The target was D-aminoacyl-tRNA deacylase from Mesangiospermae.

Target sequence: MRAVVQRVASASVEVEGRIVSEIGPGLLVLVGLHESDSDSDADYICRKVLNMRLFPNENTGKGWDQNVMQRNYEVLLVSQFTLYGILKGNKPDFHVAMPPQMAKPFYASLVERFQKSYNPSAIKGSTE

Starting nanobody (VHH), numbered sequentially rather than by an antibody scheme: EVQLVESGGGLVQPGGSLRLSCAASGFFLSIAAMSWVRQAPGKGLEWIGEILGGGSTNYNPSLKSLVTISRDNSKNTLYLQMNSLRAEDTATYYCTAEFGFFIGDDELGLYWGQGTTVTVSS

Co-folded model of the target and the binder:
Amino acid sequence: MRAVVQRVASASVEVEGRIVSEIGPGLLVLVGLHESDSDSDADYICRKVLNMRLFPNENTGKGWDQNVMQRNYEVLLVSQFTLYGILKGNKPDFHVAMPPQMAKPFYASLVERFQKSYNPSAIKGSTE
Amino acid sequence: EVQLVESGGGLVQPGGSLRLSCAASGFFLSIAAMSWVRQAPGKGLEWIGEILGGGSTNYNPSLKSLVTISRDNSKNTLYLQMNSLRAEDTATYYCTAEFGFFIGDDELGLYWGQGTTVTVSS
């Protein structure tokens, strides 16, 4: 399992011109699922994302000091299978990415893990 | 080939003002969280503030009244305006670019410029 974590002032997911998920200040998290991922991989990513000290301390001004939970910010999770692109010569290959039939329920369980570890109202997921 | 080049440093009198620039290349400045950090001689790093990709700014509370961070996306350039400069503001000033953090490998998404030196002296 891989993730790209970005600090944002806001982020949204649109499907066919309609916003289906959105957050204010917080983290945009692009998650790639691997065919061999387990609950321990999901736990690791969840703990890392929620505990990373990426935000300045609002009281001391110390940079990279507070995590998303300490700032009471939101998290938008987006599934991104292309994070497991590898090169065979000069051609990208995605065969190690979790198959879609397995990925959908695994991703839903990952969103639930974030909600249980932090705050259900602060965690937004895109399942489309 | 992300590159950050700070400029505009030099000698300035106490009470003076100075604008530093950070020219970015290899990426669009609007996709990154940009920061200013300084290091006074023999001291640790001090975070000054940041501007996020959407334009929101955050500042070190001890410096908030003295500094302003801005950018010009058409010139791909970050700015630091400093006012009412004092000897304690003598430091090397760095800009940083943060694209995102990768989990599952060793790469960090944080890049630093080489710095520009500001000396506040009468």

All structures and binding changes described here were computed, not measured in the lab.

The first variant, E98Y with F101L in the binder's CDR3, was predicted to weaken binding. It replaced an acid with an aromatic ring and a ring with a branched aliphatic group. Neither it nor the starting design could be placed reliably on the target, so no contacts explained the loss. The starting design remained the baseline.

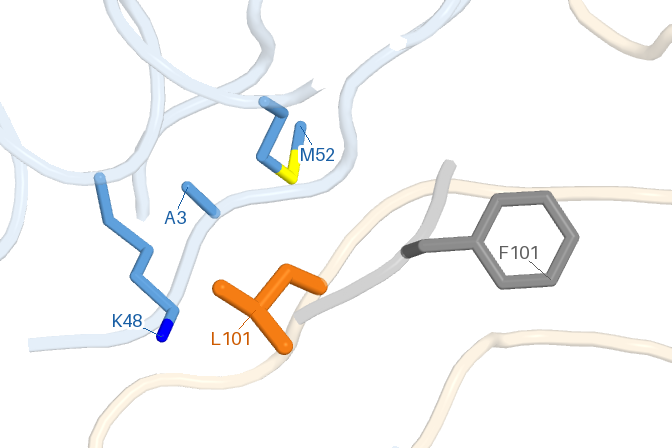
F101L near target Ala3, Lys48 and Met52, with the old binder laid onto the new pose, the old side chain gray, the new one orange and target residues blue. Only one of the repeated predictions is pictured each time, with dashes for its possible hydrogen bonds; only those that persist from model to model count as bonds in the text.

F99N with L110A, also in CDR3, was expected to weaken the complex. Both edits removed hydrophobic bulk, which might have supported either the loop or an interface. Without a dependable pose on either side of the comparison, that remained a guess, and neither edit was kept.

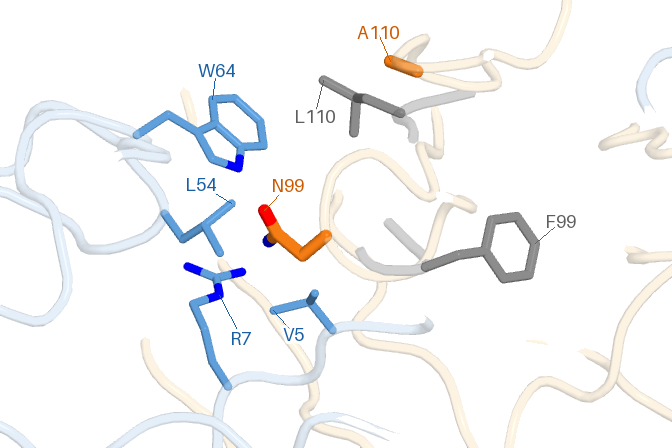
F99N and L110A near target Val5, Arg7, Leu54 and Trp64, with the old binder laid onto the new pose.

Our calculations indicated that S56T in CDR2 with E98Y in CDR3 disfavored complex formation. The first edit added only a methyl group, while the second again exchanged a negative charge for a bulky ring. The binding geometry was still uncertain, leaving no way to divide the blame, and the baseline stood.

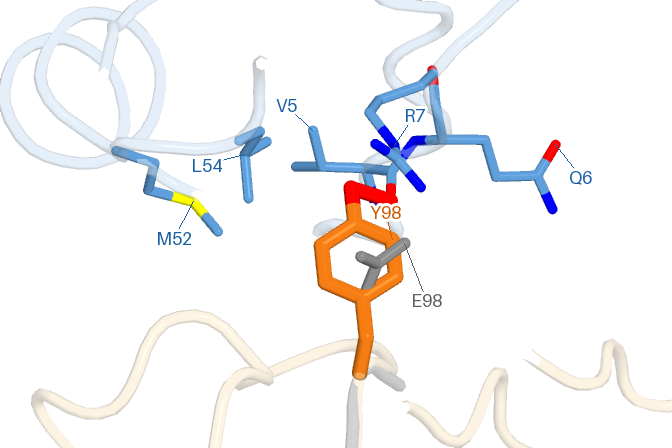
E98Y near target Val5, Gln6, Arg7 and Leu54, with the old binder superposed on the new pose.

Taken together, L52K in CDR2 and I103L in CDR3 appeared to disfavor binding in the model. One put a positive charge in place of a hydrophobic group, and the other shifted a side chain's branch point. No settled pose emerged to explain the result, and both were dropped.

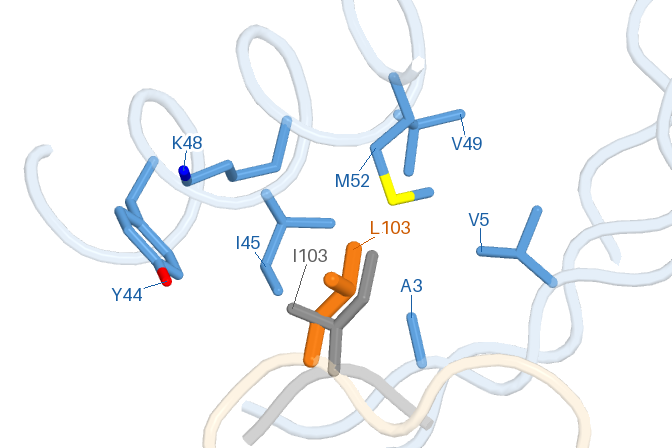
I103L among target Ala3, Val5, Ile45, Lys48, Val49 and Met52.

Bearing A33V in CDR1 and G100A in CDR3, the binder was predicted to bind with about the same strength. Its Val33 grazed target Arg7, and its Ala100 brushed target Val4, Val5 and Gln6. Such glancing contacts presumably buried too little surface to matter, and the baseline was unchanged.

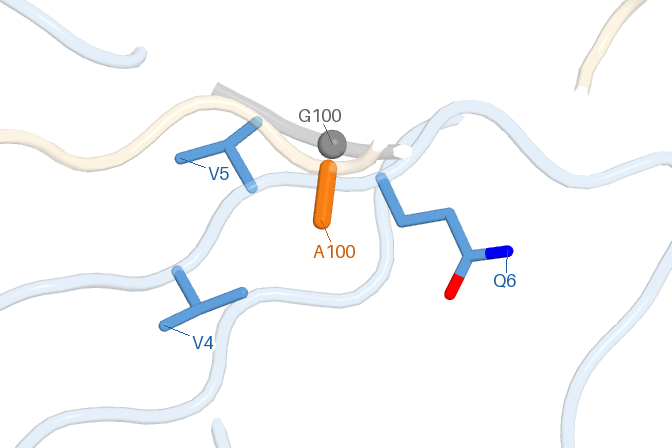
G100A beside target Val4, Val5 and Gln6.

Carrying E98D and F102I in CDR3, the modelled complex appeared less stable than the baseline. The acid became shorter and an aromatic ring gave way to a branched chain, but there was no trustworthy pose to show why this hurt. Neither edit was kept.

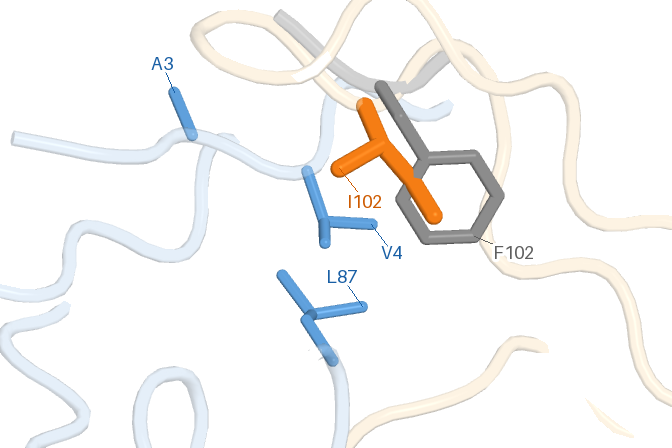
F102I beside target Ala3, Val4 and Leu87.

L52Y in the binder's CDR2 was predicted to strengthen binding. Where the leucine version had no reliable placement, Tyr52 lay against target Arg7, Val8 and Ala9 and hydrogen-bonded to Arg7. Tyrosine offers a flat packing surface and a polar hydroxyl, a combination that probably suited this partly charged, partly apolar stretch. This single edit was carried forward.

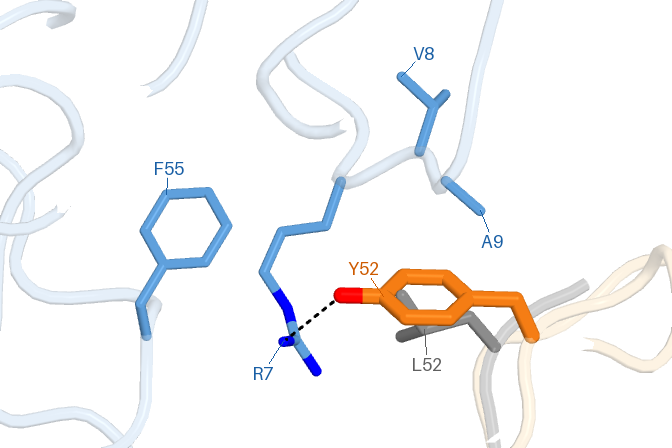
L52Y with target Arg7, Val8, Ala9 and Phe55.

Y52L with E98D was expected to weaken the complex greatly. In the baseline, binder Tyr52 and Glu98 both held target Arg7, the glutamate through a salt bridge, and Glu98 also hydrogen-bonded to target Trp64. The variant had no definite placement, plausibly because both holds on the arginine were disturbed at once. It was discarded.

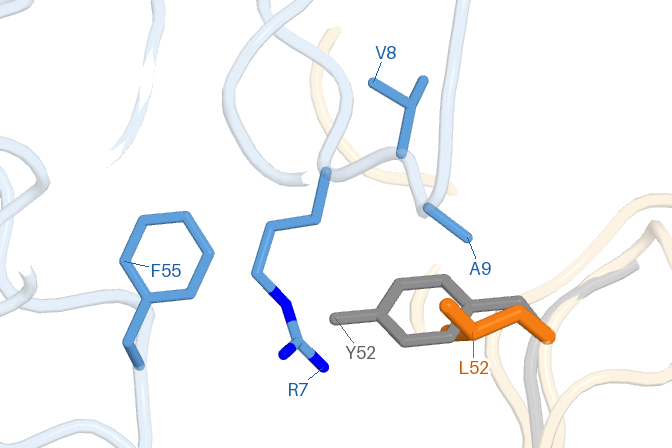
Y52L near target Arg7, Val8 and Ala9, with the variant laid onto the earlier pose.

Our calculations indicated that T96Y with F102Y, both in CDR3, strongly disfavored complex formation. Binder Thr96 had only skimmed target Trp64, while Phe102 had rested on target Val4. Afterwards the pose was uncertain. Crowding at position 96 or a hydroxyl in an apolar contact at 102 could have been responsible, and the baseline stood.

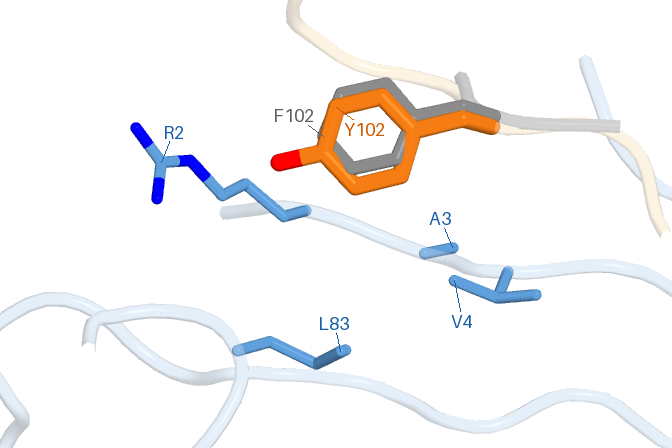
F102Y near target Arg2, Ala3, Val4 and Leu83.

Taken together, S56T in CDR2 and G104D in CDR3 appeared to favor binding in the model. Binder Thr56 packed against target Ala9, which serine had scarcely reached, and Asp104 hydrogen-bonded to target Tyr44, where glycine had lacked a steady partner. Binder Phe101 also gained packing against target Val5, although Phe99 lost a backbone hydrogen bond to target Gln6. Either edit could have supplied the gain, and both entered the baseline.

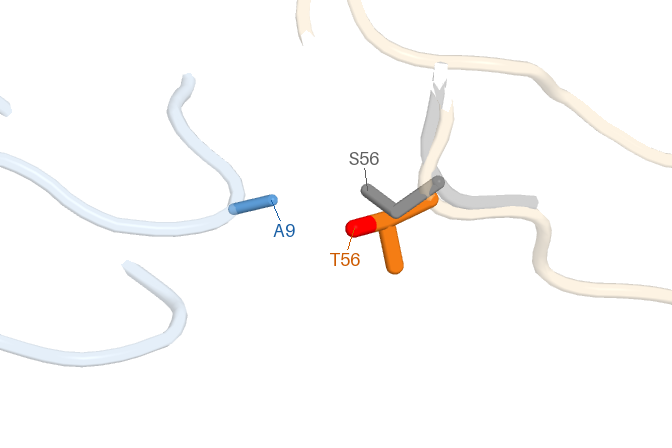
S56T beside target Ala9.

Bearing E98D and F101Y, the binder was predicted to bind less strongly. Its Asp98 kept the salt bridge to target Arg7, and Tyr101 kept the backbone hydrogen bond to target Val5, while the ring's packing moved from target Val5, Met52 and Leu54 to Lys48 and Met52. Binder Asp104 and Asp106 gained salt bridges to target Arg2 and Lys48, respectively. These apparently did not offset the losses: binder Tyr52 and Asp104 gave up their hydrogen bonds to target Arg7 and Tyr44, and binder Ile103 left target Met52. The pair was dropped.

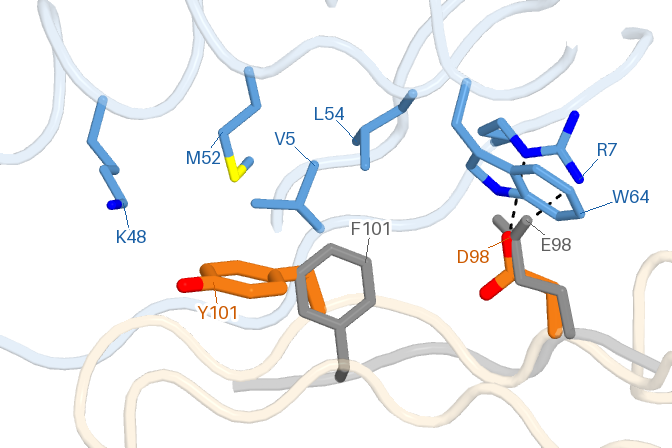
F101Y and E98D with target Val5, Arg7, Lys48, Met52, Leu54 and Trp64.

Carrying I103D in CDR3, the modelled complex appeared far less stable than the baseline. Binder Ile103 had paired its backbone with target Ala3 and nestled among target Ala3, Ile45, Lys48, Val49 and Met52. With aspartate there was no reliable pose, probably because burying a carboxylate in this largely hydrophobic pocket is costly even with a lysine nearby. Isoleucine stayed.

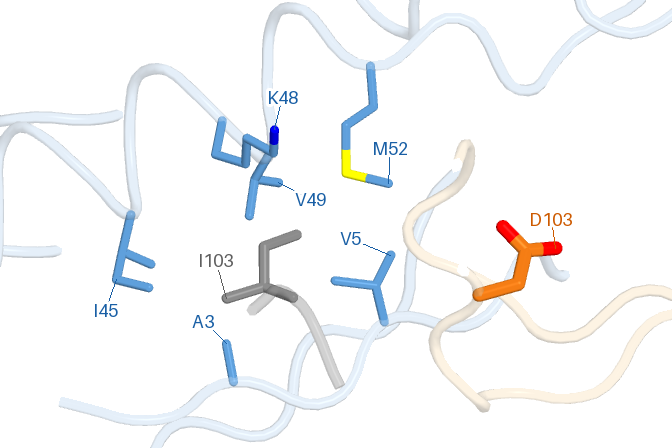
I103D among target Ala3, Ile45, Lys48, Val49 and Met52, with the variant laid onto the earlier pose.

E50P in CDR2 with E98R in CDR3 was predicted to weaken binding sharply. Both binder glutamates had formed salt bridges with target Arg7, and without them the binder could not be placed with any certainty. An arginine at 98 would likely repel the target's, and proline may also have distorted the binder's strand. Neither was retained.

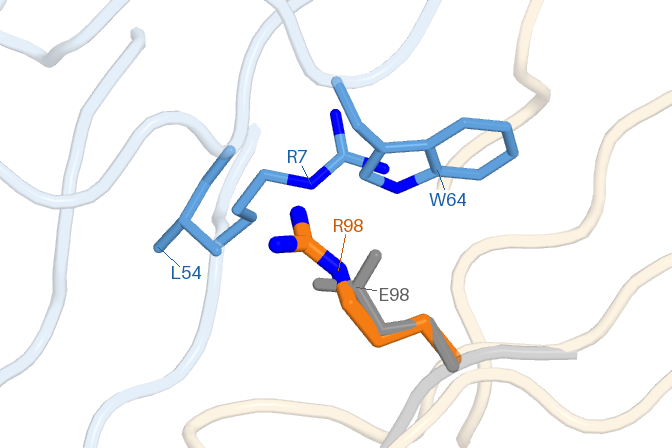
E98R near target Arg7, Leu54 and Trp64, with the variant superposed on the earlier pose.

A33V with F101Y was expected to strengthen the complex. Binder Val33 packed against target Arg7, which alanine had merely grazed. Tyr101 preserved the backbone bond to target Val5 and the contacts with target Met52 and Leu54, though it no longer packed against Val5, and binder Asp104 lost its bond to target Tyr44. Fuller packing around the arginine may have helped, but neither edit was tested alone. Both were carried forward.

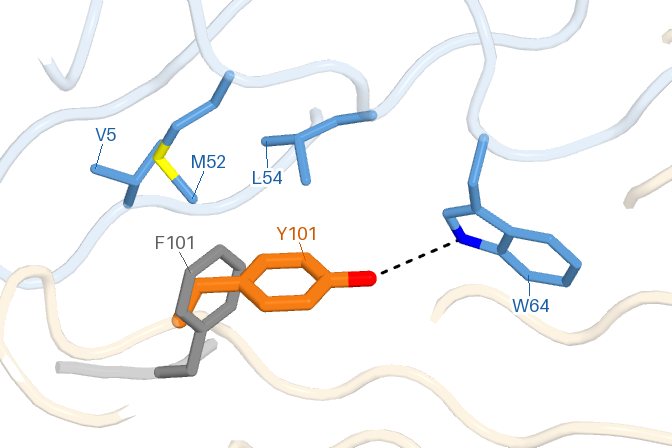
F101Y with target Val5, Met52, Leu54 and Trp64.

Our calculations indicated that E98Y strongly disfavored complex formation. Binder Glu98 had supplied a salt bridge to target Arg7 and a hydrogen bond to target Trp64, and the tyrosine variant found no settled position. This edit isolated position 98, suggesting that a bulky neutral ring could not stand in for the carboxylate. Glutamate stayed.

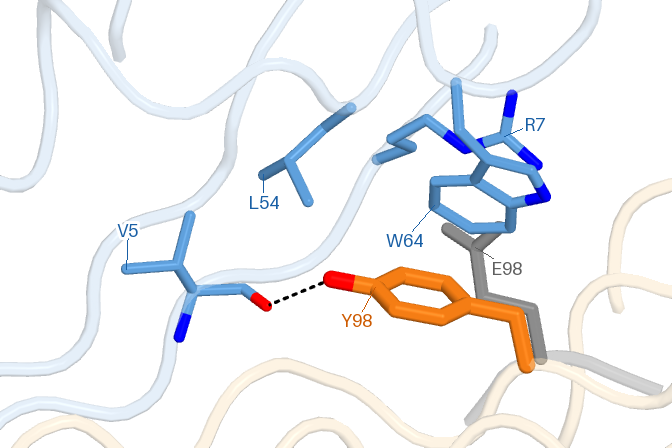
E98Y near target Val5, Arg7, Leu54 and Trp64.

Taken together, F28T in CDR1 and E98D appeared to disfavor binding in the model. Binder position 28 had no steady target contact in either form. Asp98 still paired with target Arg7 but lost the hydrogen bond to target Trp64. Binder Tyr52 again lost its bond to Arg7 and Ile103 left target Val49, although Asp104 gained packing and a salt bridge with target Arg2. Every variant containing E98D had fared worse, hinting that aspartate was too short, though it always came with another edit. The baseline was unchanged.

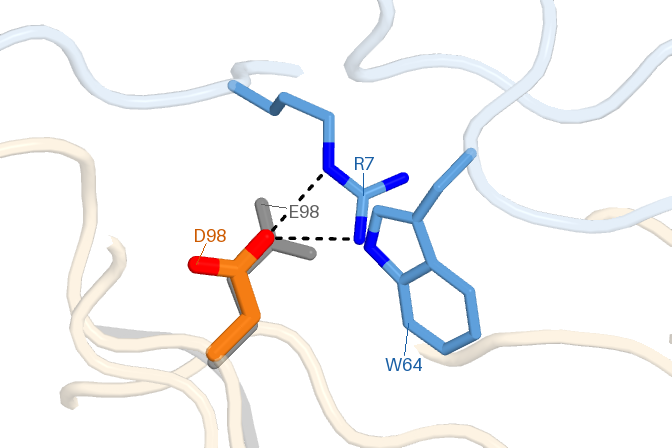
E98D with target Arg7 and Trp64.

Bearing D105E and G109L in CDR3, the binder was predicted to bind more strongly. Neither position touched the target steadily before or after, so direct contacts did not explain the gain. Elsewhere, binder Phe99 recovered its backbone hydrogen bond to target Gln6, and Tyr101 and Asp104 gained packing against target Lys48 and Arg2, while Ile103 lost contact with target Val49. The edits may have altered the loop's preferred shape, and both were kept.

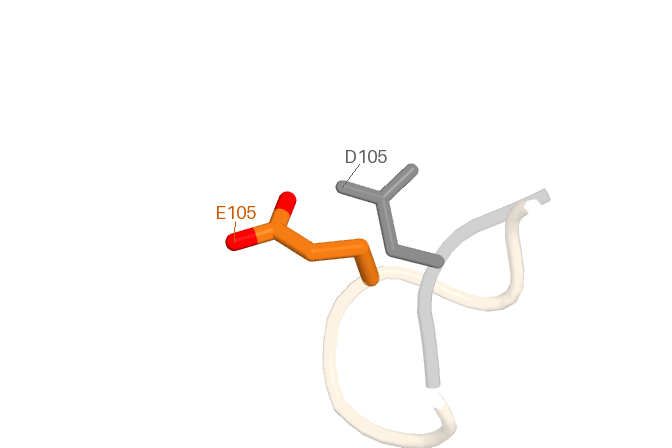
D105E, with no target residue close enough to be drawn.

Carrying Y52G and E98W, the modelled complex appeared far less stable than the baseline. Glycine removed the binder ring that had covered target Arg7, Val8 and Ala9, and tryptophan replaced the acid that had engaged target Arg7 and Trp64. No dependable pose remained, consistent with the loss of two anchors on the same arginine, and the variant was discarded.

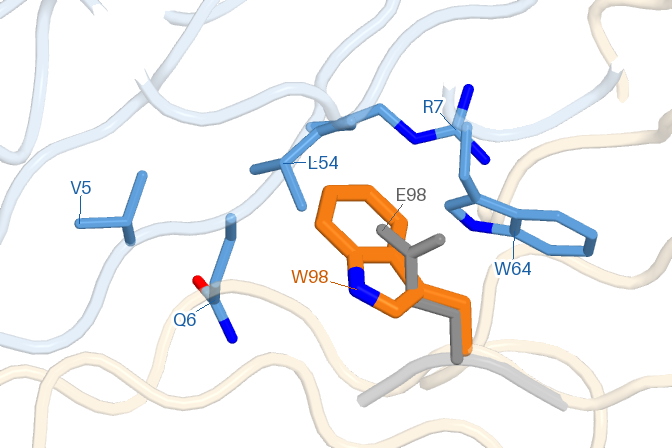
E98W near target Val5, Gln6, Arg7, Leu54 and Trp64, with the variant laid onto the earlier pose.

The best design overall combined A33V, L52Y, S56T, F101Y, G104D, D105E and G109L. It was predicted to bind far better than the start, with a confidently modelled interface.

Final sequence: EVQLVESGGGLVQPGGSLRLSCAASGFFLSIAVMSWVRQAPGKGLEWIGEIYGGGTTNYNPSLKSLVTISRDNSKNTLYLQMNSLRAEDTATYYCTAEFGYFIDEDELLLYWGQGTTVTVSS

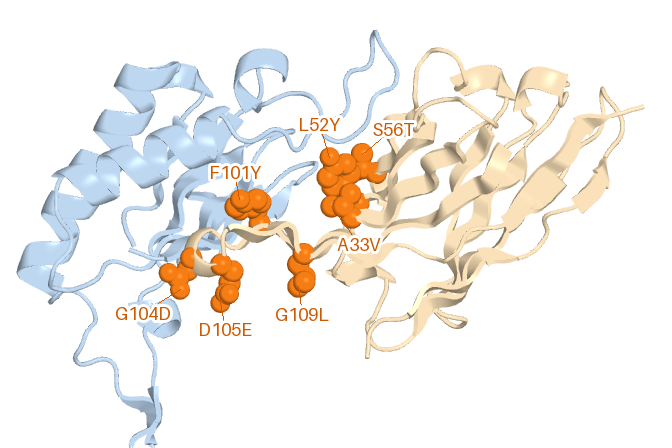
The whole final complex, with the target pale blue, the binder pale orange and the side chains that differ from the start as orange spheres.

The predictions favored a binder that surrounded target Arg7, with glutamates at 50 and 98 for salt bridges and a tyrosine at 52 for packing and a hydrogen bond. Small branched residues, binder Val33 and Thr56, added packing against target Arg7 and Ala9. They also favored a CDR3 running alongside the target's first strand, with the backbones of binder 101 and 103 bonded to target Val5 and Ala3. That loop placed aromatic rings at 101 and 102 against target Met52 and Val4, isoleucine at 103 in the hydrophobic pocket between strand and helix, and acids at 104 and 106 opposite target Arg2 and Lys48. Binder Val37, Thr96, Leu110 and Trp112 enclosed target Trp64, and binder Trp47 lay against the same target loop, although the framework positions were never varied.

The clearest things to avoid, by these predictions, were an acid at 103, a bulky ring at 98 and giving up the tyrosine at 52. Shortening Glu98 or reversing its charge, placing proline at 50, and introducing tyrosines at 96 and 102 also looked unfavorable, though that evidence came only from paired edits.